# An antibody Fv on the helical face of a RelE/ParE toxin

The starting design is an antibody Fv that lies across two helices of its target, a type II toxin-antitoxin system RelE/ParE family toxin from Veillonella caviae. All structures and effects on binding described here are computed, not measured.

Target: MDTYKIERSDGFNNELQRHIWYIATQFSRDTAYKVLEKIEHSIMNLQYYPFMGAELKAKEIHTQNLRVLILEKLIIFYLVSEVTTTVHLISILDQRQDYENTLNGL

Starting design: VH: EVKLVESGGDLVKPGGSLKLSCAASGFSFSFYWMSWVRQTPDKRLEWVATIDVNGDETYYPDSVKGRFTISRDNAKNTLYLQIDSLKSEDTAIYFCARSFIFMPVDYWGQGTSVTVSS VL: DIVMTQSPATLSVTPGDRVSLSCRASQTFELEVHWYQQKSHESPRLLIKFNSSLHSGIPSRFSGSGSGSDFTLSINSVEPEDVGVYYCQNNEDYPYTFGGGTKLEIK

Binder residues are marked HC (heavy chain) or LC (light chain), and unmarked residues belong to the target. Numbering runs sequentially along each chain.

HC Phe100, Ile101, Phe102 and Met103, in CDR-H3, cover a largely nonpolar surface that includes Ile20, Trp21, Ala32 and Leu36. On one side, CDR-H1 and CDR-H2 reach toward Arg8, Asp10 and Glu40. On the other, the light chain meets Arg29, Asp30 and Tyr33.

## Along the helix from Arg29 to Glu40

For LC S53D, binding is expected to fall. LC Ser53, in CDR-L2, hydrogen-bonds to Asp30. Aspartate forms a salt bridge with Lys34 but puts a negative charge beside Asp30. That repulsion and the lost hydrogen bond probably outweigh the bridge and a few new heavy-chain contacts.

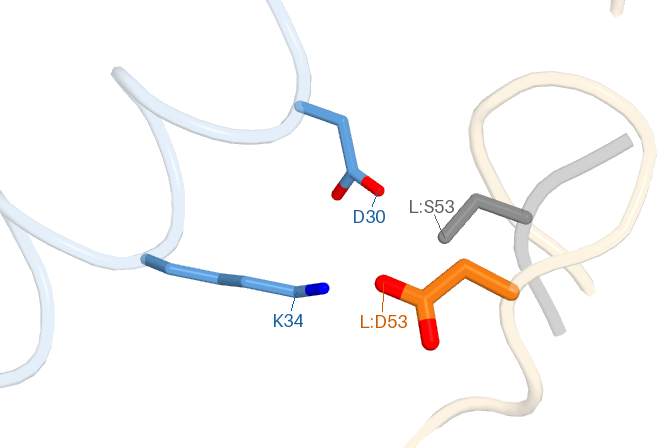
LC S53D near Asp30 and Lys34, with the old side chain in gray, the new one in orange and target residues in blue. Each close-up shows one of several predicted models, with close polar atoms joined by dashes; only those that persist from model to model count as bonds in the text.

HC Y32E seems to hurt predicted binding severely. HC Tyr32, in CDR-H1, lies against Glu40 and hydrogen-bonds to it. The variant has no reliable pose, plausibly because glutamate removes the ring and its hydroxyl while bringing two carboxylates together.

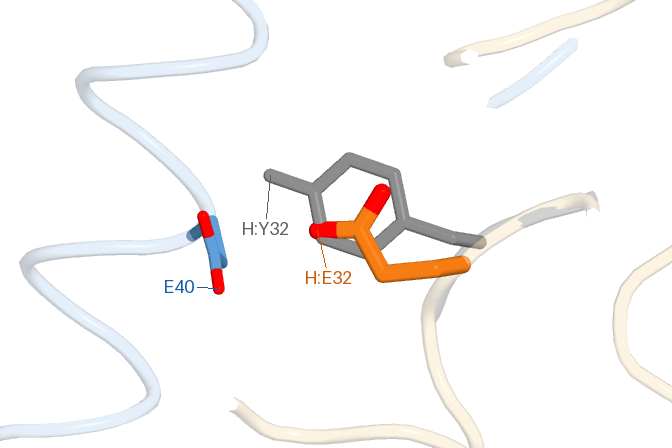
HC Y32E, laid onto the earlier pose, beside Glu40.

With HC F100I, modelled binding appears greatly diminished. HC Phe100 rests on Ile20 and Leu36, bridging the two helices. Isoleucine yields no dependable placement of the Fv, which suggests that a shorter, branched side chain cannot span this gap.

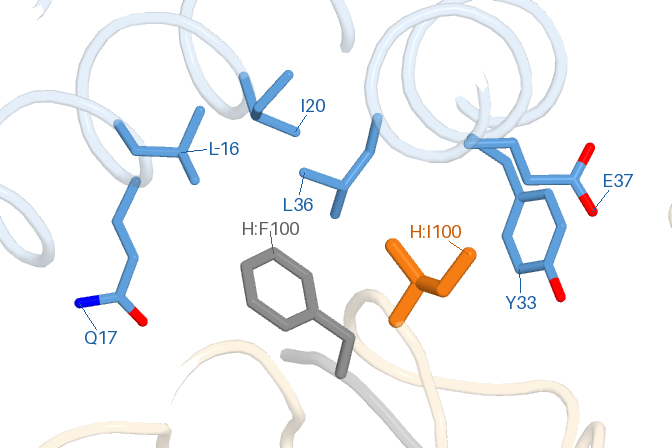
HC F100I among Leu16, Gln17, Ile20, Tyr33 and Leu36.

The predicted verdict on LC F50L is strongly detrimental. LC Phe50, in CDR-L2, covers Arg29, Asp30 and Tyr33. Leucine keeps the nonpolar character but lacks a flat aromatic face, a likely reason that the pose becomes uncertain.

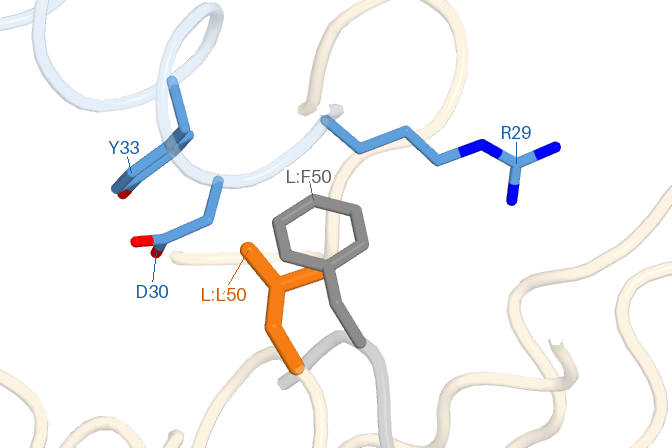
LC F50L beside Arg29, Asp30 and Tyr33.

## The CDR-H1 rim and the central patch

For HC G26R, binding is expected to hold. HC Gly26 only grazes Met44, and arginine finds no lasting partner, although HC Phe100 picks up a contact with Gln17. The original design remains the best design so far.

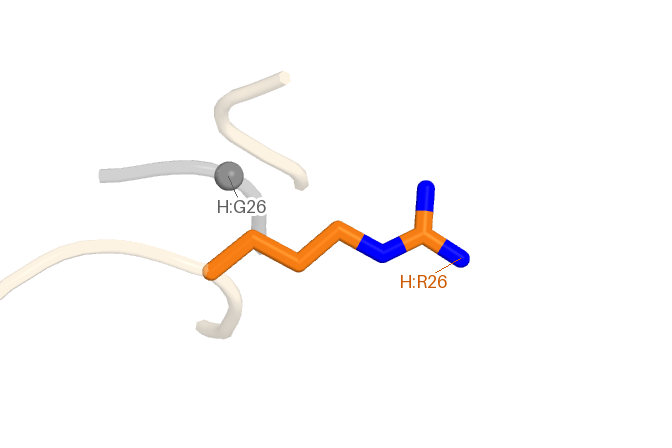
HC G26R, with no target residue near enough to draw.

LC F50V seems to do great harm to predicted binding. Valine offers even less surface than leucine to Arg29, Asp30 and Tyr33, and again no trustworthy pose emerges.

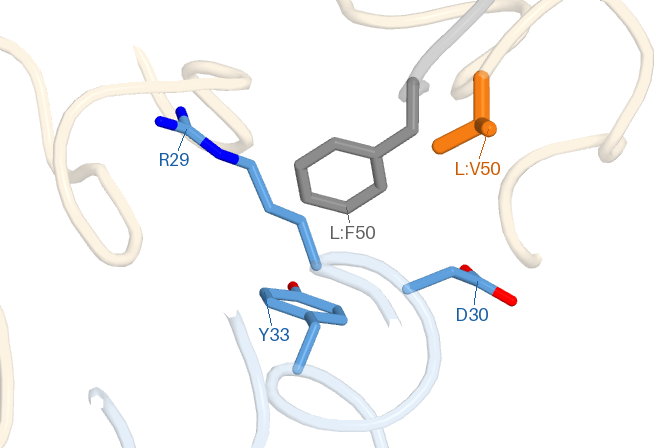
LC F50V beside Arg29, Asp30 and Tyr33.

In the presence of HC I101L, computed binding appears diminished. HC Ile101 sits against Gln17 and Trp21. Leucine keeps both and adds Ile20, but the Fv shifts. Despite gains elsewhere, HC Ser30 loses its backbone hydrogen bond to Arg8, and HC Phe31 leaves Leu36 and Glu40. Moving a side-chain branch apparently disturbs the fit of a neighbouring loop.

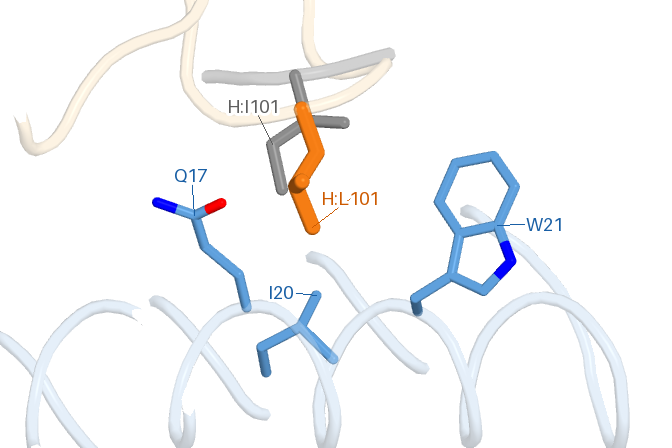
HC I101L with Gln17, Ile20 and Trp21.

HC G26K is judged inconsequential for predicted binding. Lysine, like glycine, merely brushes Met44. This position seems too peripheral for a positive charge to matter.

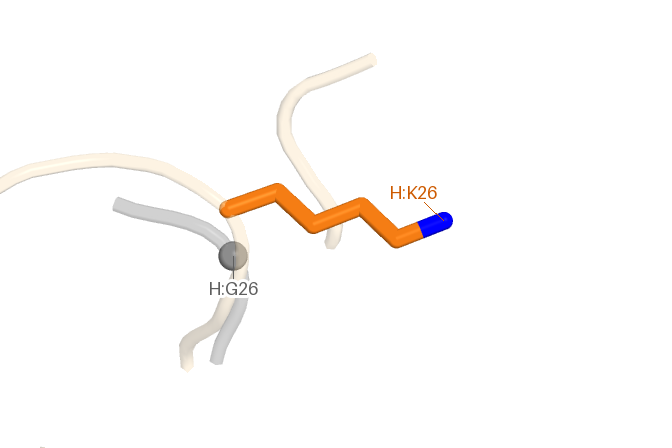
HC G26K, with no target residue within drawing range.

For HC F31Y, binding is expected to drop. HC Phe31 occupies a pocket lined by Arg8, Leu16, Leu36, Ile39, Glu40 and Ile43. Tyrosine keeps these neighbours and adds hydrogen bonds to the backbone of Leu36 and Glu40. The contacts alone do not explain the decline, though crowding or the cost of burying a hydroxyl might.

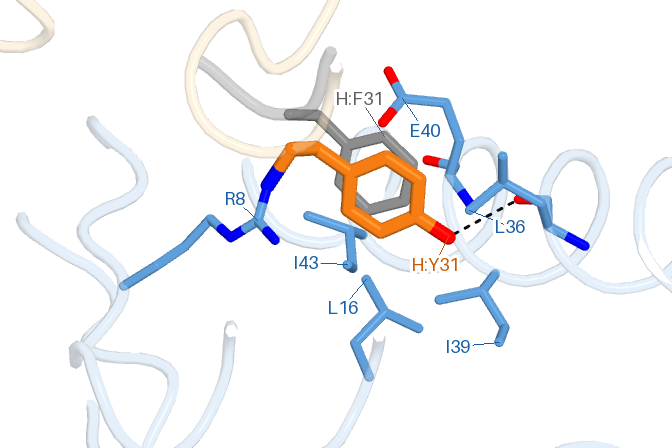
HC F31Y among Arg8, Leu16, Leu36, Ile39, Glu40 and Ile43.

HC M103R seems very damaging to predicted binding. HC Met103 nestles against Ala32, Tyr33 and Leu36. With arginine the complex cannot be placed with confidence, probably because this nonpolar patch offers its charge no partner.

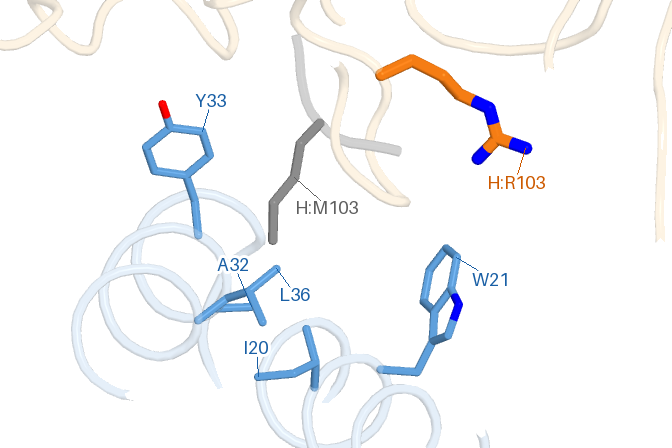
HC M103R near Ile20, Trp21, Ala32, Tyr33 and Leu36.

With LC F50P, modelled binding appears sharply reduced. Proline removes the ring that covers Arg29, Asp30 and Tyr33 and also constrains the backbone. The pose is again unresolved, and the shared result of leucine, valine and proline points to a need for a broad aromatic side chain.

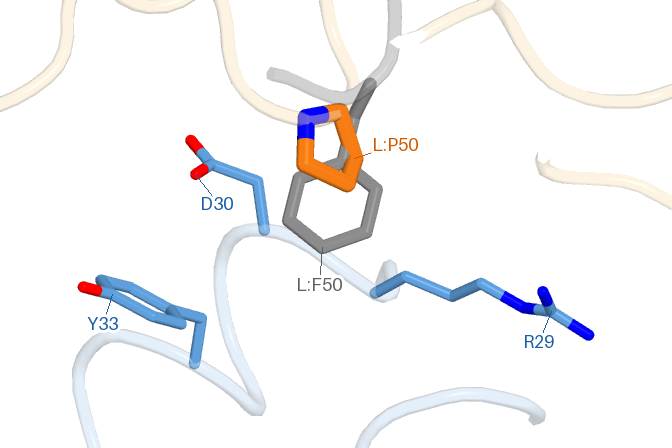
LC F50P, laid onto the earlier pose, near Arg29, Asp30 and Tyr33.

## The flanks at Ile43, Arg8 and Arg29

The predicted verdict on HC S28L is beneficial. HC Ser28, in CDR-H1, scarcely reaches Glu40 and Met44. Leucine settles against Glu40, Ile43 and Met44, with a backbone hydrogen bond to Glu40, while HC Asn54 gains a hydrogen bond to Arg8. Covering this nonpolar edge probably accounts for much of the gain. The variant becomes the best design so far, and HC Leu28 is carried forward.

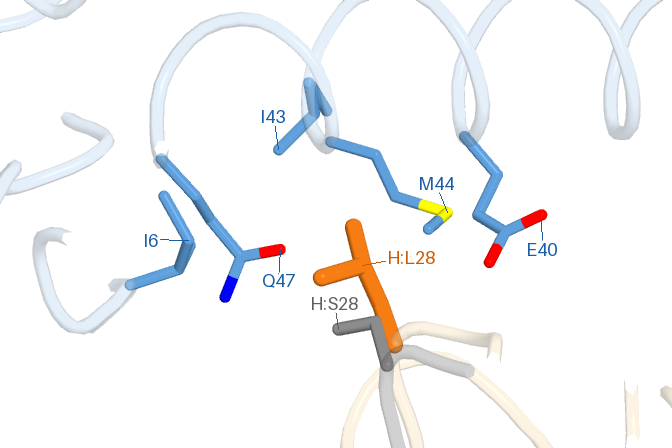
HC S28L with Ile6, Glu40, Ile43, Met44 and Gln47.

For HC F31W, binding is expected to weaken. In the best design so far, HC Phe31 contacts Phe12, Leu16, Ile43 and Leu89. Tryptophan gives up Leu89 and adds Arg8, Leu36, Ile39 and Glu40, but the bond from HC Asn54 to Arg8 disappears. As with tyrosine, the pocket seems to resist anything larger than phenylalanine.

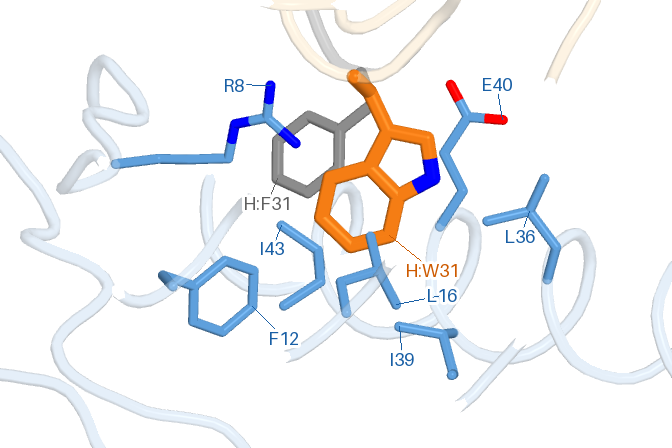
HC F31W among Arg8, Phe12, Leu16, Leu36, Ile39, Glu40 and Ile43.

LC E92D seems not to matter for predicted binding. LC Glu92, in CDR-L3, makes only marginal contact with Arg29 in this background, whereas aspartate forms a salt bridge. An exposed ion pair may gain little over interactions with water, and the substitution is not kept.

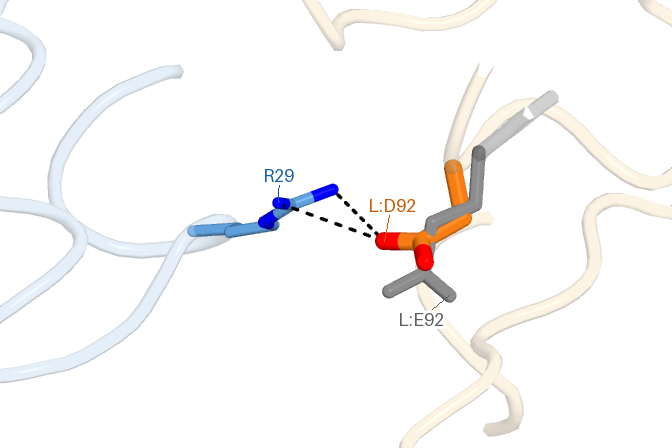
LC E92D beside Arg29.

In the presence of HC V53P, computed binding appears greatly enhanced. HC Val53, in CDR-H2, has only slight contact with Arg8 and Asn13. With proline, the backbone here hydrogen-bonds to Arg8. HC Asn54 trades its hydrogen bond to Asp10 for simple packing, and LC Glu92 regains its salt bridge with Arg29. Proline may hold the loop in a shape that presents a carbonyl to Arg8. This design, carrying HC S28L/V53P, is now the best design so far.

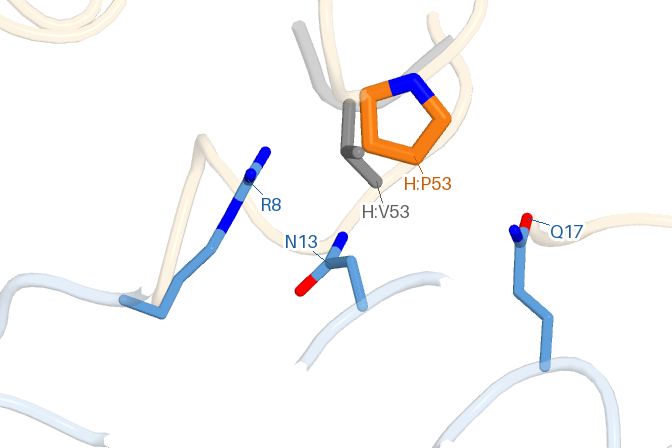
HC V53P near Arg8, Asn13 and Gln17.

HC F31I comes out as inconsequential for predicted binding. HC Phe31 now touches Arg8, Phe12, Leu16, Ile43 and Leu89. Isoleucine retains only Leu16, while HC Asn54 gains a hydrogen bond to Asn13. The contacts do not explain why so much packing can be spared, but in this background the pocket tolerates a smaller residue. Phenylalanine stays.

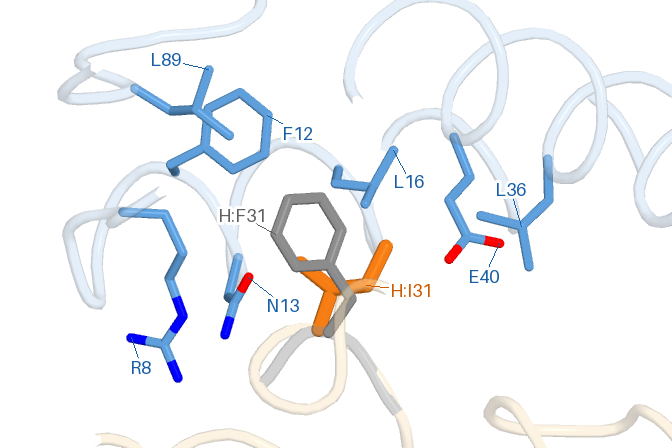
HC F31I among Arg8, Phe12, Asn13, Leu16, Leu36, Glu40 and Leu89.

For LC E92D, now made alongside HC S28L/V53P, binding is expected to stay about level. Glutamate and aspartate both form the salt bridge with Arg29, so chain length seems unimportant here. Glutamate is retained.

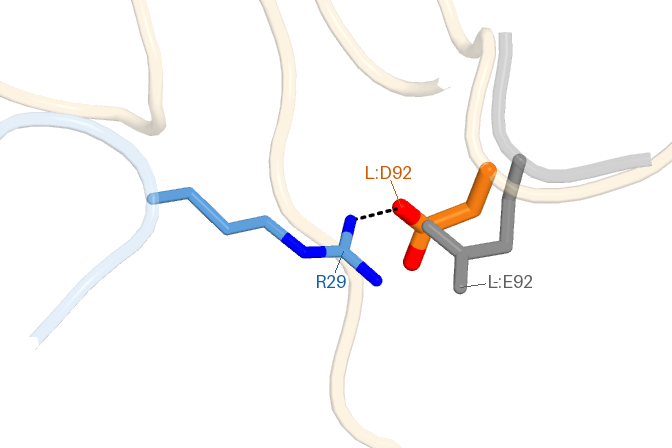
LC E92D facing Arg29.

## The interface as a whole

The best design overall carries HC S28L/V53P. It has a confidently modelled interface and is predicted to bind far better than the starting design.

Final design: VH: EVKLVESGGDLVKPGGSLKLSCAASGFLFSFYWMSWVRQTPDKRLEWVATIDPNGDETYYPDSVKGRFTISRDNAKNTLYLQIDSLKSEDTAIYFCARSFIFMPVDYWGQGTSVTVSS VL: DIVMTQSPATLSVTPGDRVSLSCRASQTFELEVHWYQQKSHESPRLLIKFNSSLHSGIPSRFSGSGSGSDFTLSINSVEPEDVGVYYCQNNEDYPYTFGGGTKLEIK

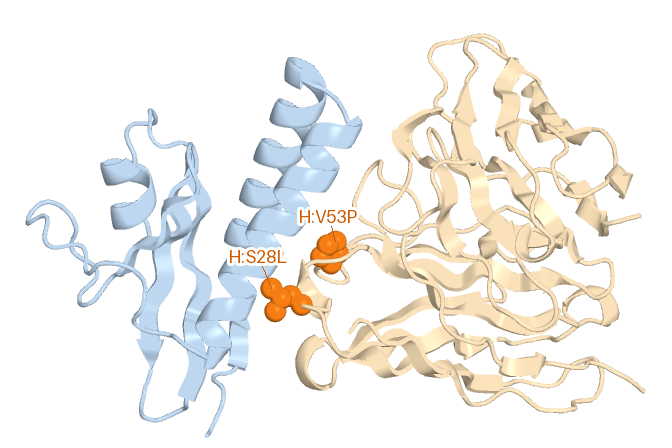
The final complex, with the target in pale blue, the binder in pale orange and the side chains changed by HC S28L/V53P as orange spheres.

The predictions favor a nonpolar core with closely matched shapes: phenylalanine at HC 100 across Ile20 and Leu36, isoleucine at HC 101 against Trp21, and methionine at HC 103 on Ala32, Tyr33 and Leu36. HC Phe102 also packs extensively, though its contribution is untested. Aromatic rings flank this core, with LC Phe50 over Arg29 and Asp30 and HC Tyr32 bonded to Glu40.

At the edges, the predictions favor leucine at HC 28 to cover Ile43 and Met44, proline at HC 53 beside Arg8, and a nonpolar residue no larger than phenylalanine at HC 31. Either acidic residue serves at LC 92, and HC 26 is indifferent to added positive charge. They disfavor acidic side chains facing Asp30 or Glu40, a charge at HC 103, and aliphatic replacements for the rings at HC 100 and LC 50.